# A minibinder for a CheW-like domain

The target was a CheW-like domain-containing protein from Magnetospirillum gryphiswaldense.

Target sequence: MDLTGHGVRMVRFSAGGHAFAVEARHVRAMLTTAPEQARQAEDLLGLALLPGPRRWLVMEADGVPHCIEVAEPVRLQVIDAQDIHLPPPLLAARLTLPALIAIAFDHQGPVLVLDPLSLLVR

Starting binder: NAFEELEELIEQLVRERFPDNPEEFREFRRDFFELFRIYRRKARERGQGADPREFLRFMKLLLQLVKPPQ

Every structure and binding effect described here was computed, not measured.

## Along the target's P88, R94 and F105

The first step was L35F/F58L/P69A. Binder L35 rested on target P88, I103 and F105, F58 lay against target I103, P110 and L112, and P69 had no lasting contact. Honestly, the mutant looked like a large step backward in predicted binding. F35 kept the same partners, A69 grazed target R94, L58 lost target I103, and binder L62 left target L112. The changed shapes may have fitted this hydrophobic surface poorly, but no single replacement could be blamed.

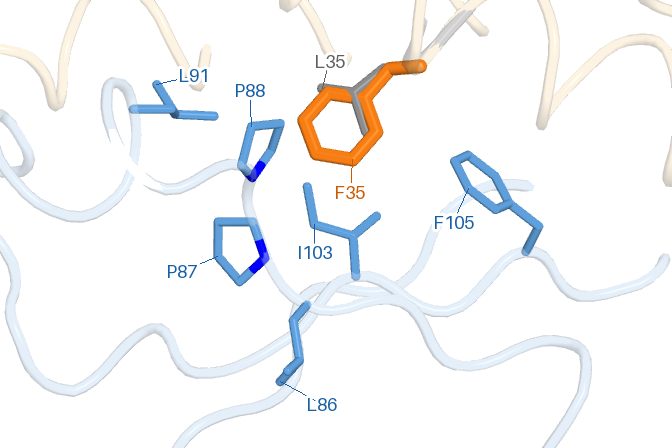
L35F near target P88, I103 and F105, with the old side chain gray, the new one orange and target residues blue. In every panel, a dashed line is a polar contact in that particular model; the text follows the consensus of the predictions, so the two can differ.

Next came E24V/D31S/K67Y. Binder E24 formed a salt bridge with target R94, D31 hydrogen-bonded to the target backbone at L90 and L91, and K67 bonded backbone to backbone with R94. Binding held steady, per the model. All those bonds disappeared, but Y67 leaned on target R94 and binder E27 took over the salt bridge, perhaps compensating. The starting design remained the baseline.

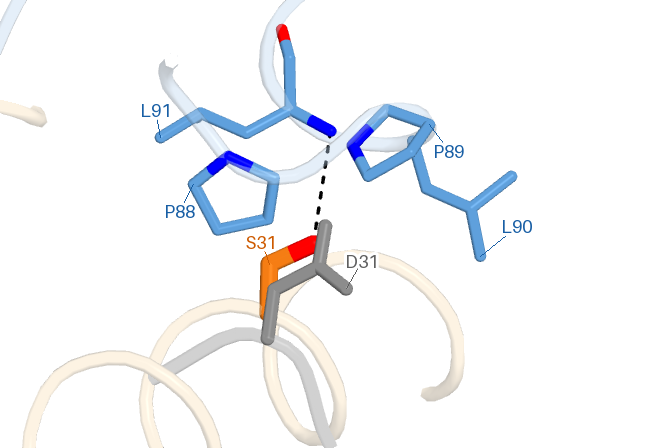
D31S beside target P88, P89, L90 and L91.

E24D/Y39H/E54D altered the binder's bridge to target R94, Y39's contact with target F105 and P110, and E54's with P110. Computed binding stayed level with the baseline. D24 kept the bridge, while H39 retained only target F105 and D54 hardly reached P110. These contacts with P110 seemed dispensable.

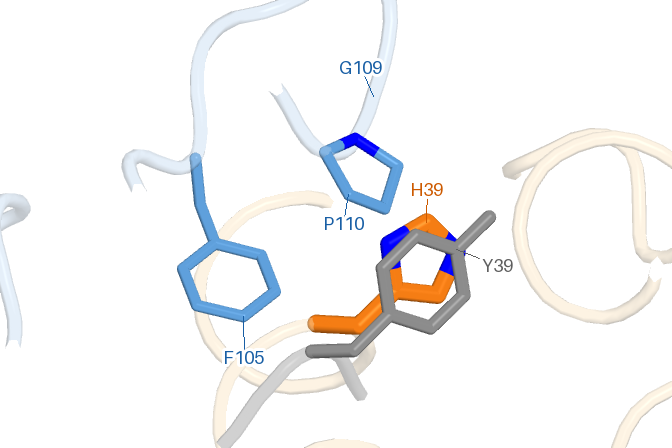
Y39H beside target F105, G109 and P110.

## The nonpolar faces of binder helices 2 and 3

E24L/L62E replaced the acid paired with target R94 and a helix 3 leucine touching target L91 and L112. With both in the sequence, predicted affinity was far lower. L24 only brushed the target, and E62 sat against target L91 and I103. A carboxylate among nonpolar side chains gives up water without gaining a partner, making L62E the likelier cause.

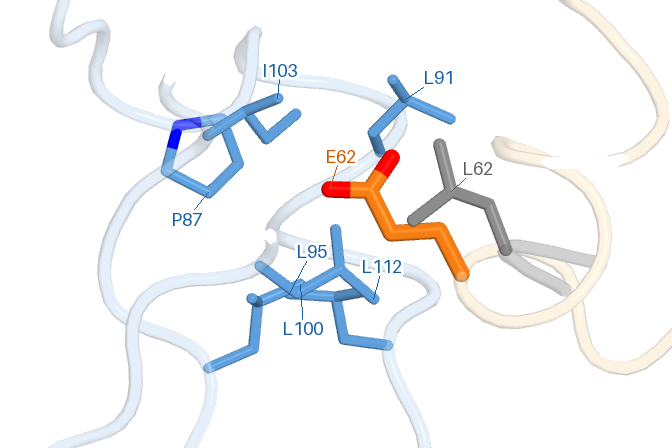
L62E among target L91, L95, L100, I103 and L112.

E27D/F58Y changed the binder's contact with target L90 and the ring lying on target I103, P110 and L112. The variant was predicted to bind much more loosely. D27 still touched L90, while Y58 hydrogen-bonded to the target's P110 backbone and left I103. A hydroxyl may be awkward in this greasy site even with a partner, though E27D could have contributed.

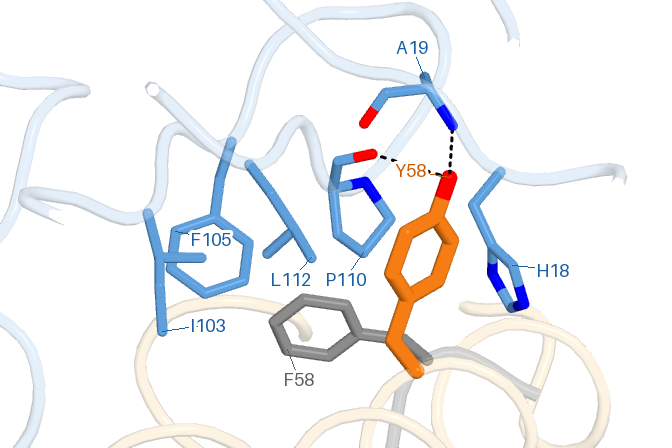
F58Y beside target I103, F105, P110 and L112.

## Around the target's L90 and H107

In F28K/E54A/P68L, binder F28 had covered target L90, L91 and R94, E54 had touched target P110, and P68 had no persistent partner. The combination weakened modelled binding. K28 kept only target L91 and brought a positive charge near R94, while A54 skimmed the surface and L68 stayed free. Repulsion and lost nonpolar cover at binder position 28 offered a plausible reason.

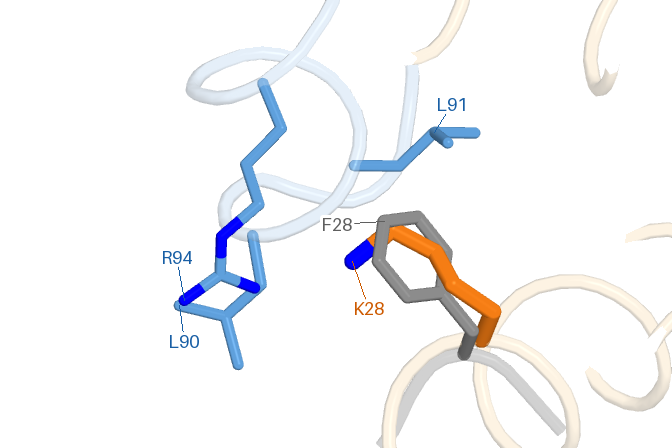
F28K beside target L90, L91 and R94.

D31E/A43R followed. Binder D31 touched target P88 and bonded to the L90 and L91 backbone, whereas A43 made no regular contact. The mutant looked like an improvement in predicted binding and became the baseline. E31 kept those interactions and also lay against target P89 and L90; R43 just reached target H107. Glutamate's extra carbon probably added packing while its acid still met the backbone at the start of a target helix, although the two replacements were not separated.

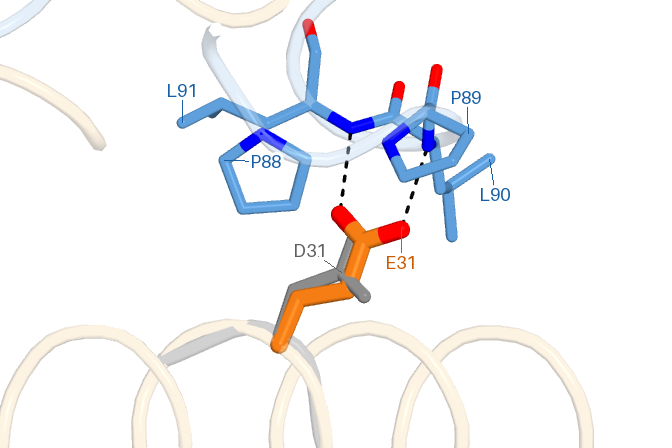
D31E beside target P88, P89, L90 and L91.

E27T/Q48L changed binder E27, on target L90, and Q48, which hydrogen-bonded to the target's H107 backbone. Binding was about the same, per the model, so the baseline stood. T27 still touched L90, L48 rested on H107, and binder R43 picked up a bond to the H107 backbone, possibly standing in for the lost one.

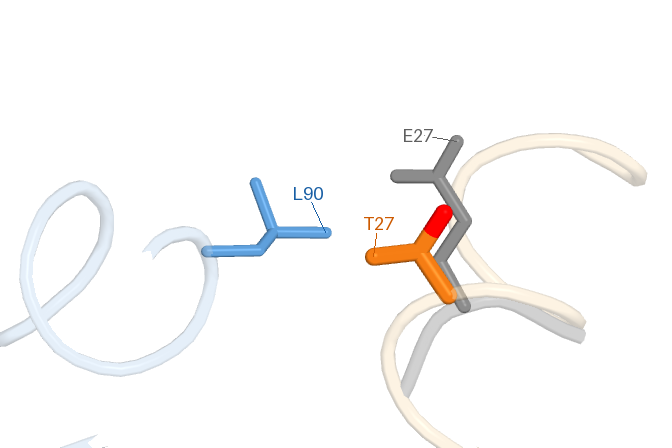
E27T beside target L90.

E24L/F28M/K67R changed three binder neighbours of target R94: E24 supplied the salt bridge, F28 also covered target L90 and L91, and K67 bonded to the R94 backbone and touched target T96. Computed binding improved over the baseline, and all three were carried forward. L24 lay on target L90 and R94, and M28 kept L90 and L91. R67 added a bond to the target's A93 backbone and rested against R94 despite their like charges. The added packing and bonding may have outweighed the lost bridge, with credit uncertain. L24's presence here also pointed to L62E as the earlier problem.

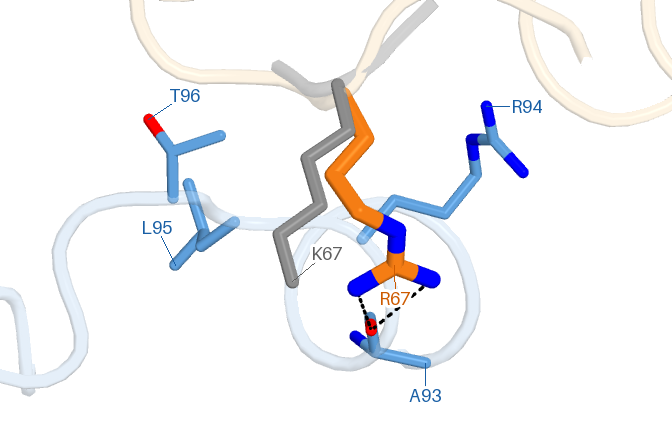
K67R beside target A93, R94, L95 and T96.

## Binder helix 3 and the loop before it

F58M/L65M changed binder F58, now touching target I103, F105, P110 and L112, and L65, which touched target L97 and bonded through its backbone to T96. With both methionines in place, predicted affinity was essentially unchanged, and neither was kept. M58 lost only I103, and M65 preserved every contact. Flexible, nonpolar methionine apparently fitted both sites.

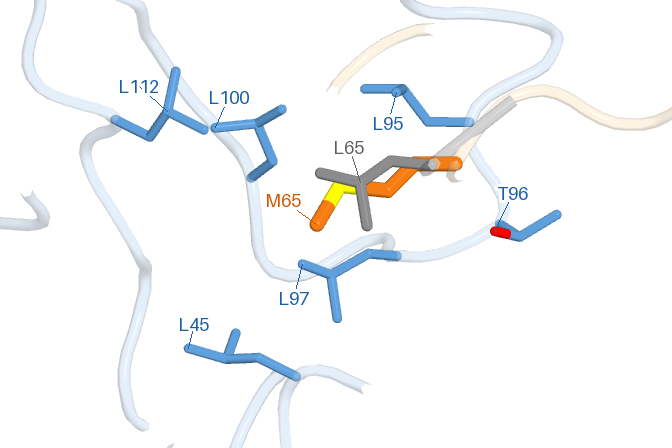
L65M beside target L95, T96, L97 and L112.

In L24Q/R41K/L61P, binder L24 had lain on target L90 and R94, R41 had grazed target H85, and L61 had touched target H18 and L112. The variant was expected to bind far more loosely. Q24 hydrogen-bonded to R94, K41 lost touch, and P61 kept only H18. Binder E54 and R57 also lost their holds on target P110 and G17. Proline lacks the backbone hydrogen that a helix needs, so distortion of helix 3 was the likeliest explanation.

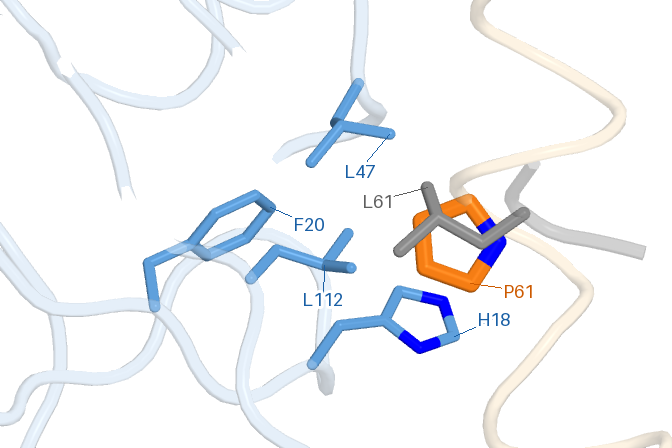
L61P beside target H18, F20, L47 and L112.

E4D/Q48D changed binder E4, away from the interface in helix 1, and Q48, bonded to the target's H107 backbone. The pair left modelled binding about where it was. D4 stayed clear of the target and D48 hardly met H107, but binder R43 again bonded to that backbone, perhaps covering the loss.

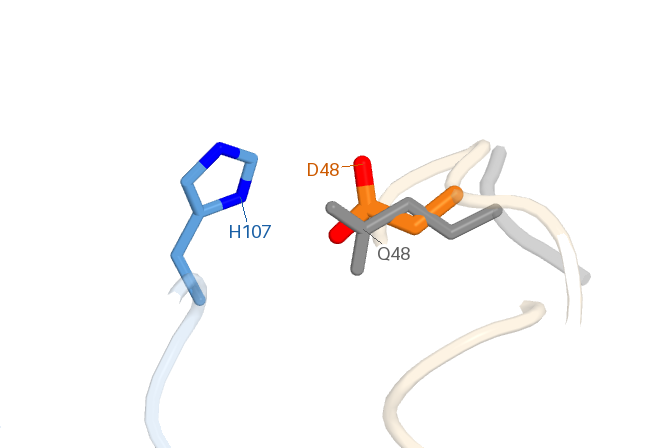
Q48D beside target H107.

K42R/L62Y/V66A came next. Binder K42 bridged to target D83, bonded to the Q82 backbone and touched F105; L62 touched target L112, and V66 target R94. The mutant looked like a major setback for predicted binding. R42 kept only the bridge, A66 still met R94, and Y62 pressed against target L91, L95, L100 and I103. More contacts did not mean a better fit: a bulky, polar-tipped ring may have crowded the pocket, though the losses at position 42 could also have mattered.

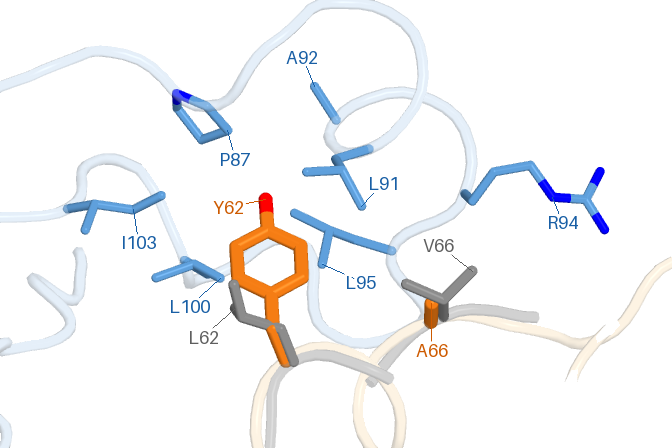
L62Y and V66A near target L91, R94, L95, L100 and I103.

## The target's strands and nearby loops

R40K/L65M changed binder R40, which had no stable partner, and L65, beside target T96 and L97. Binding held steady, per the model. K40 remained free, while M65 kept its contacts and reached target L112. The bonds to T96 used the binder's backbone, which probably explained the tolerance.

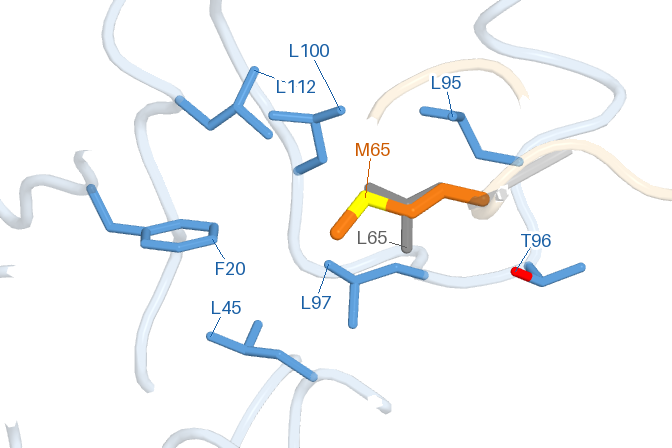
L65M near target T96, L97, L100 and L112.

Q48L/R53E/F58M altered binder Q48 at target H107, R53 with no consistent contact, and F58 on target I103, F105, P110 and L112. Computed binding was comparable to the baseline. L48 skimmed H107, E53 found no partner, and M58 held only P110 and L112. A nonpolar side chain on those two residues seemed sufficient here.

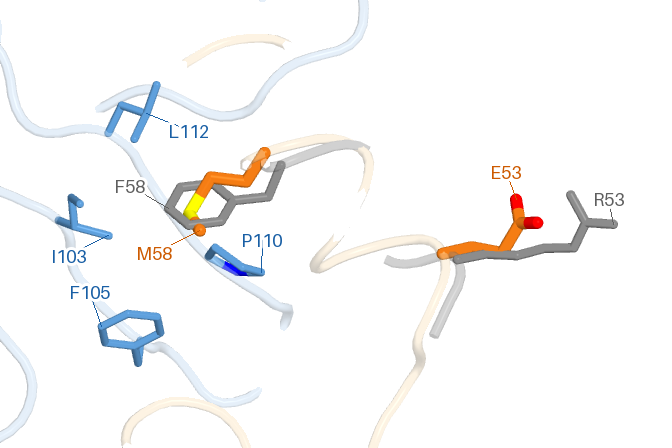
F58M and R53E, shown with target I103, F105, P110 and L112.

Q48D/F58M revisited the binder's bond to target H107 and its ring on the target's strands. With these in the sequence, predicted affinity barely moved. D48 and binder R43 both hydrogen-bonded to H107, and M58 again touched P110 and L112. Since methionine could give up target I103, losing that contact alone did not explain the earlier results with L58 and Y58.

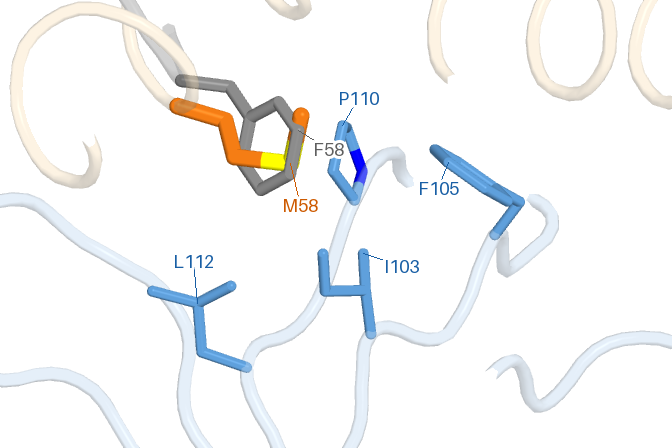
F58M beside target I103, F105, P110 and L112.

In F18L/L35V/P69D, binder F18 and P69 had only brushed target R94, while L35 sat on target P88, I103 and F105. The variant was predicted to bind much as before and was not adopted. L18 and D69 stayed marginal, and V35 kept P88 and F105. A smaller aliphatic side chain apparently sufficed.

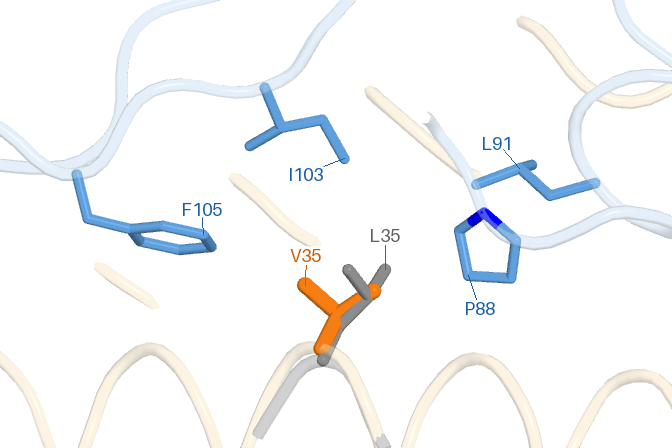
L35V beside target P88, L91, I103 and F105.

## The whole interface

The best design carried E24L/F28M/D31E/A43R/K67R. It was predicted to bind better than the start, with a confidently modelled interface.

Final binder: NAFEELEELIEQLVRERFPDNPELFREMRREFFELFRIYRRKRRERGQGADPREFLRFMKLLLQLVRPPQ

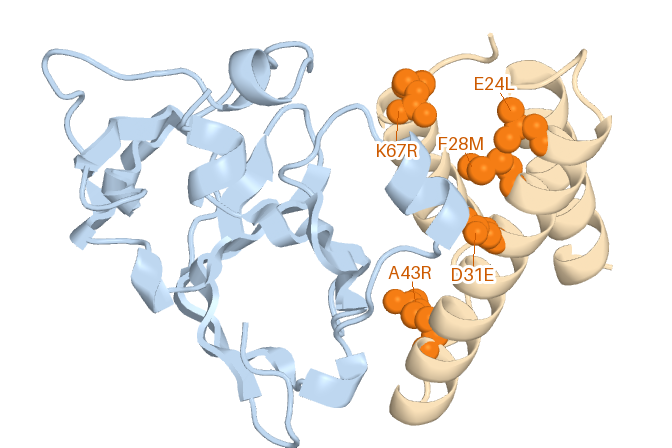
The final complex, with the target pale blue, the binder pale orange and side chains that differ from the start as orange spheres.

The predictions favor a nonpolar core with polar bonds at its edges, although replacements always came in groups, so single-position lessons are inferences. Over target P88, L91, I103, F105, P110 and L112, they favor leucine or valine at binder 35, phenylalanine or methionine at 58, and leucine at 61 and 62. Beside target L90, they favor nonpolar residues at binder 24 and 28 and a glutamate at 31 that reaches the backbone.

Along target A93 to L97, the preferred design uses arginine at binder 67, leucine at 65 (methionine also serves), and backbone bonds from both. At the other edge, binder K42 and R46 pair with target D83 and seem worth keeping, while position 48 accepts varied chemistry.

The predictions caution against glutamate or tyrosine at binder 62, proline at 61, lysine at 28, tyrosine at 58, and phenylalanine at 35 combined with leucine at 58.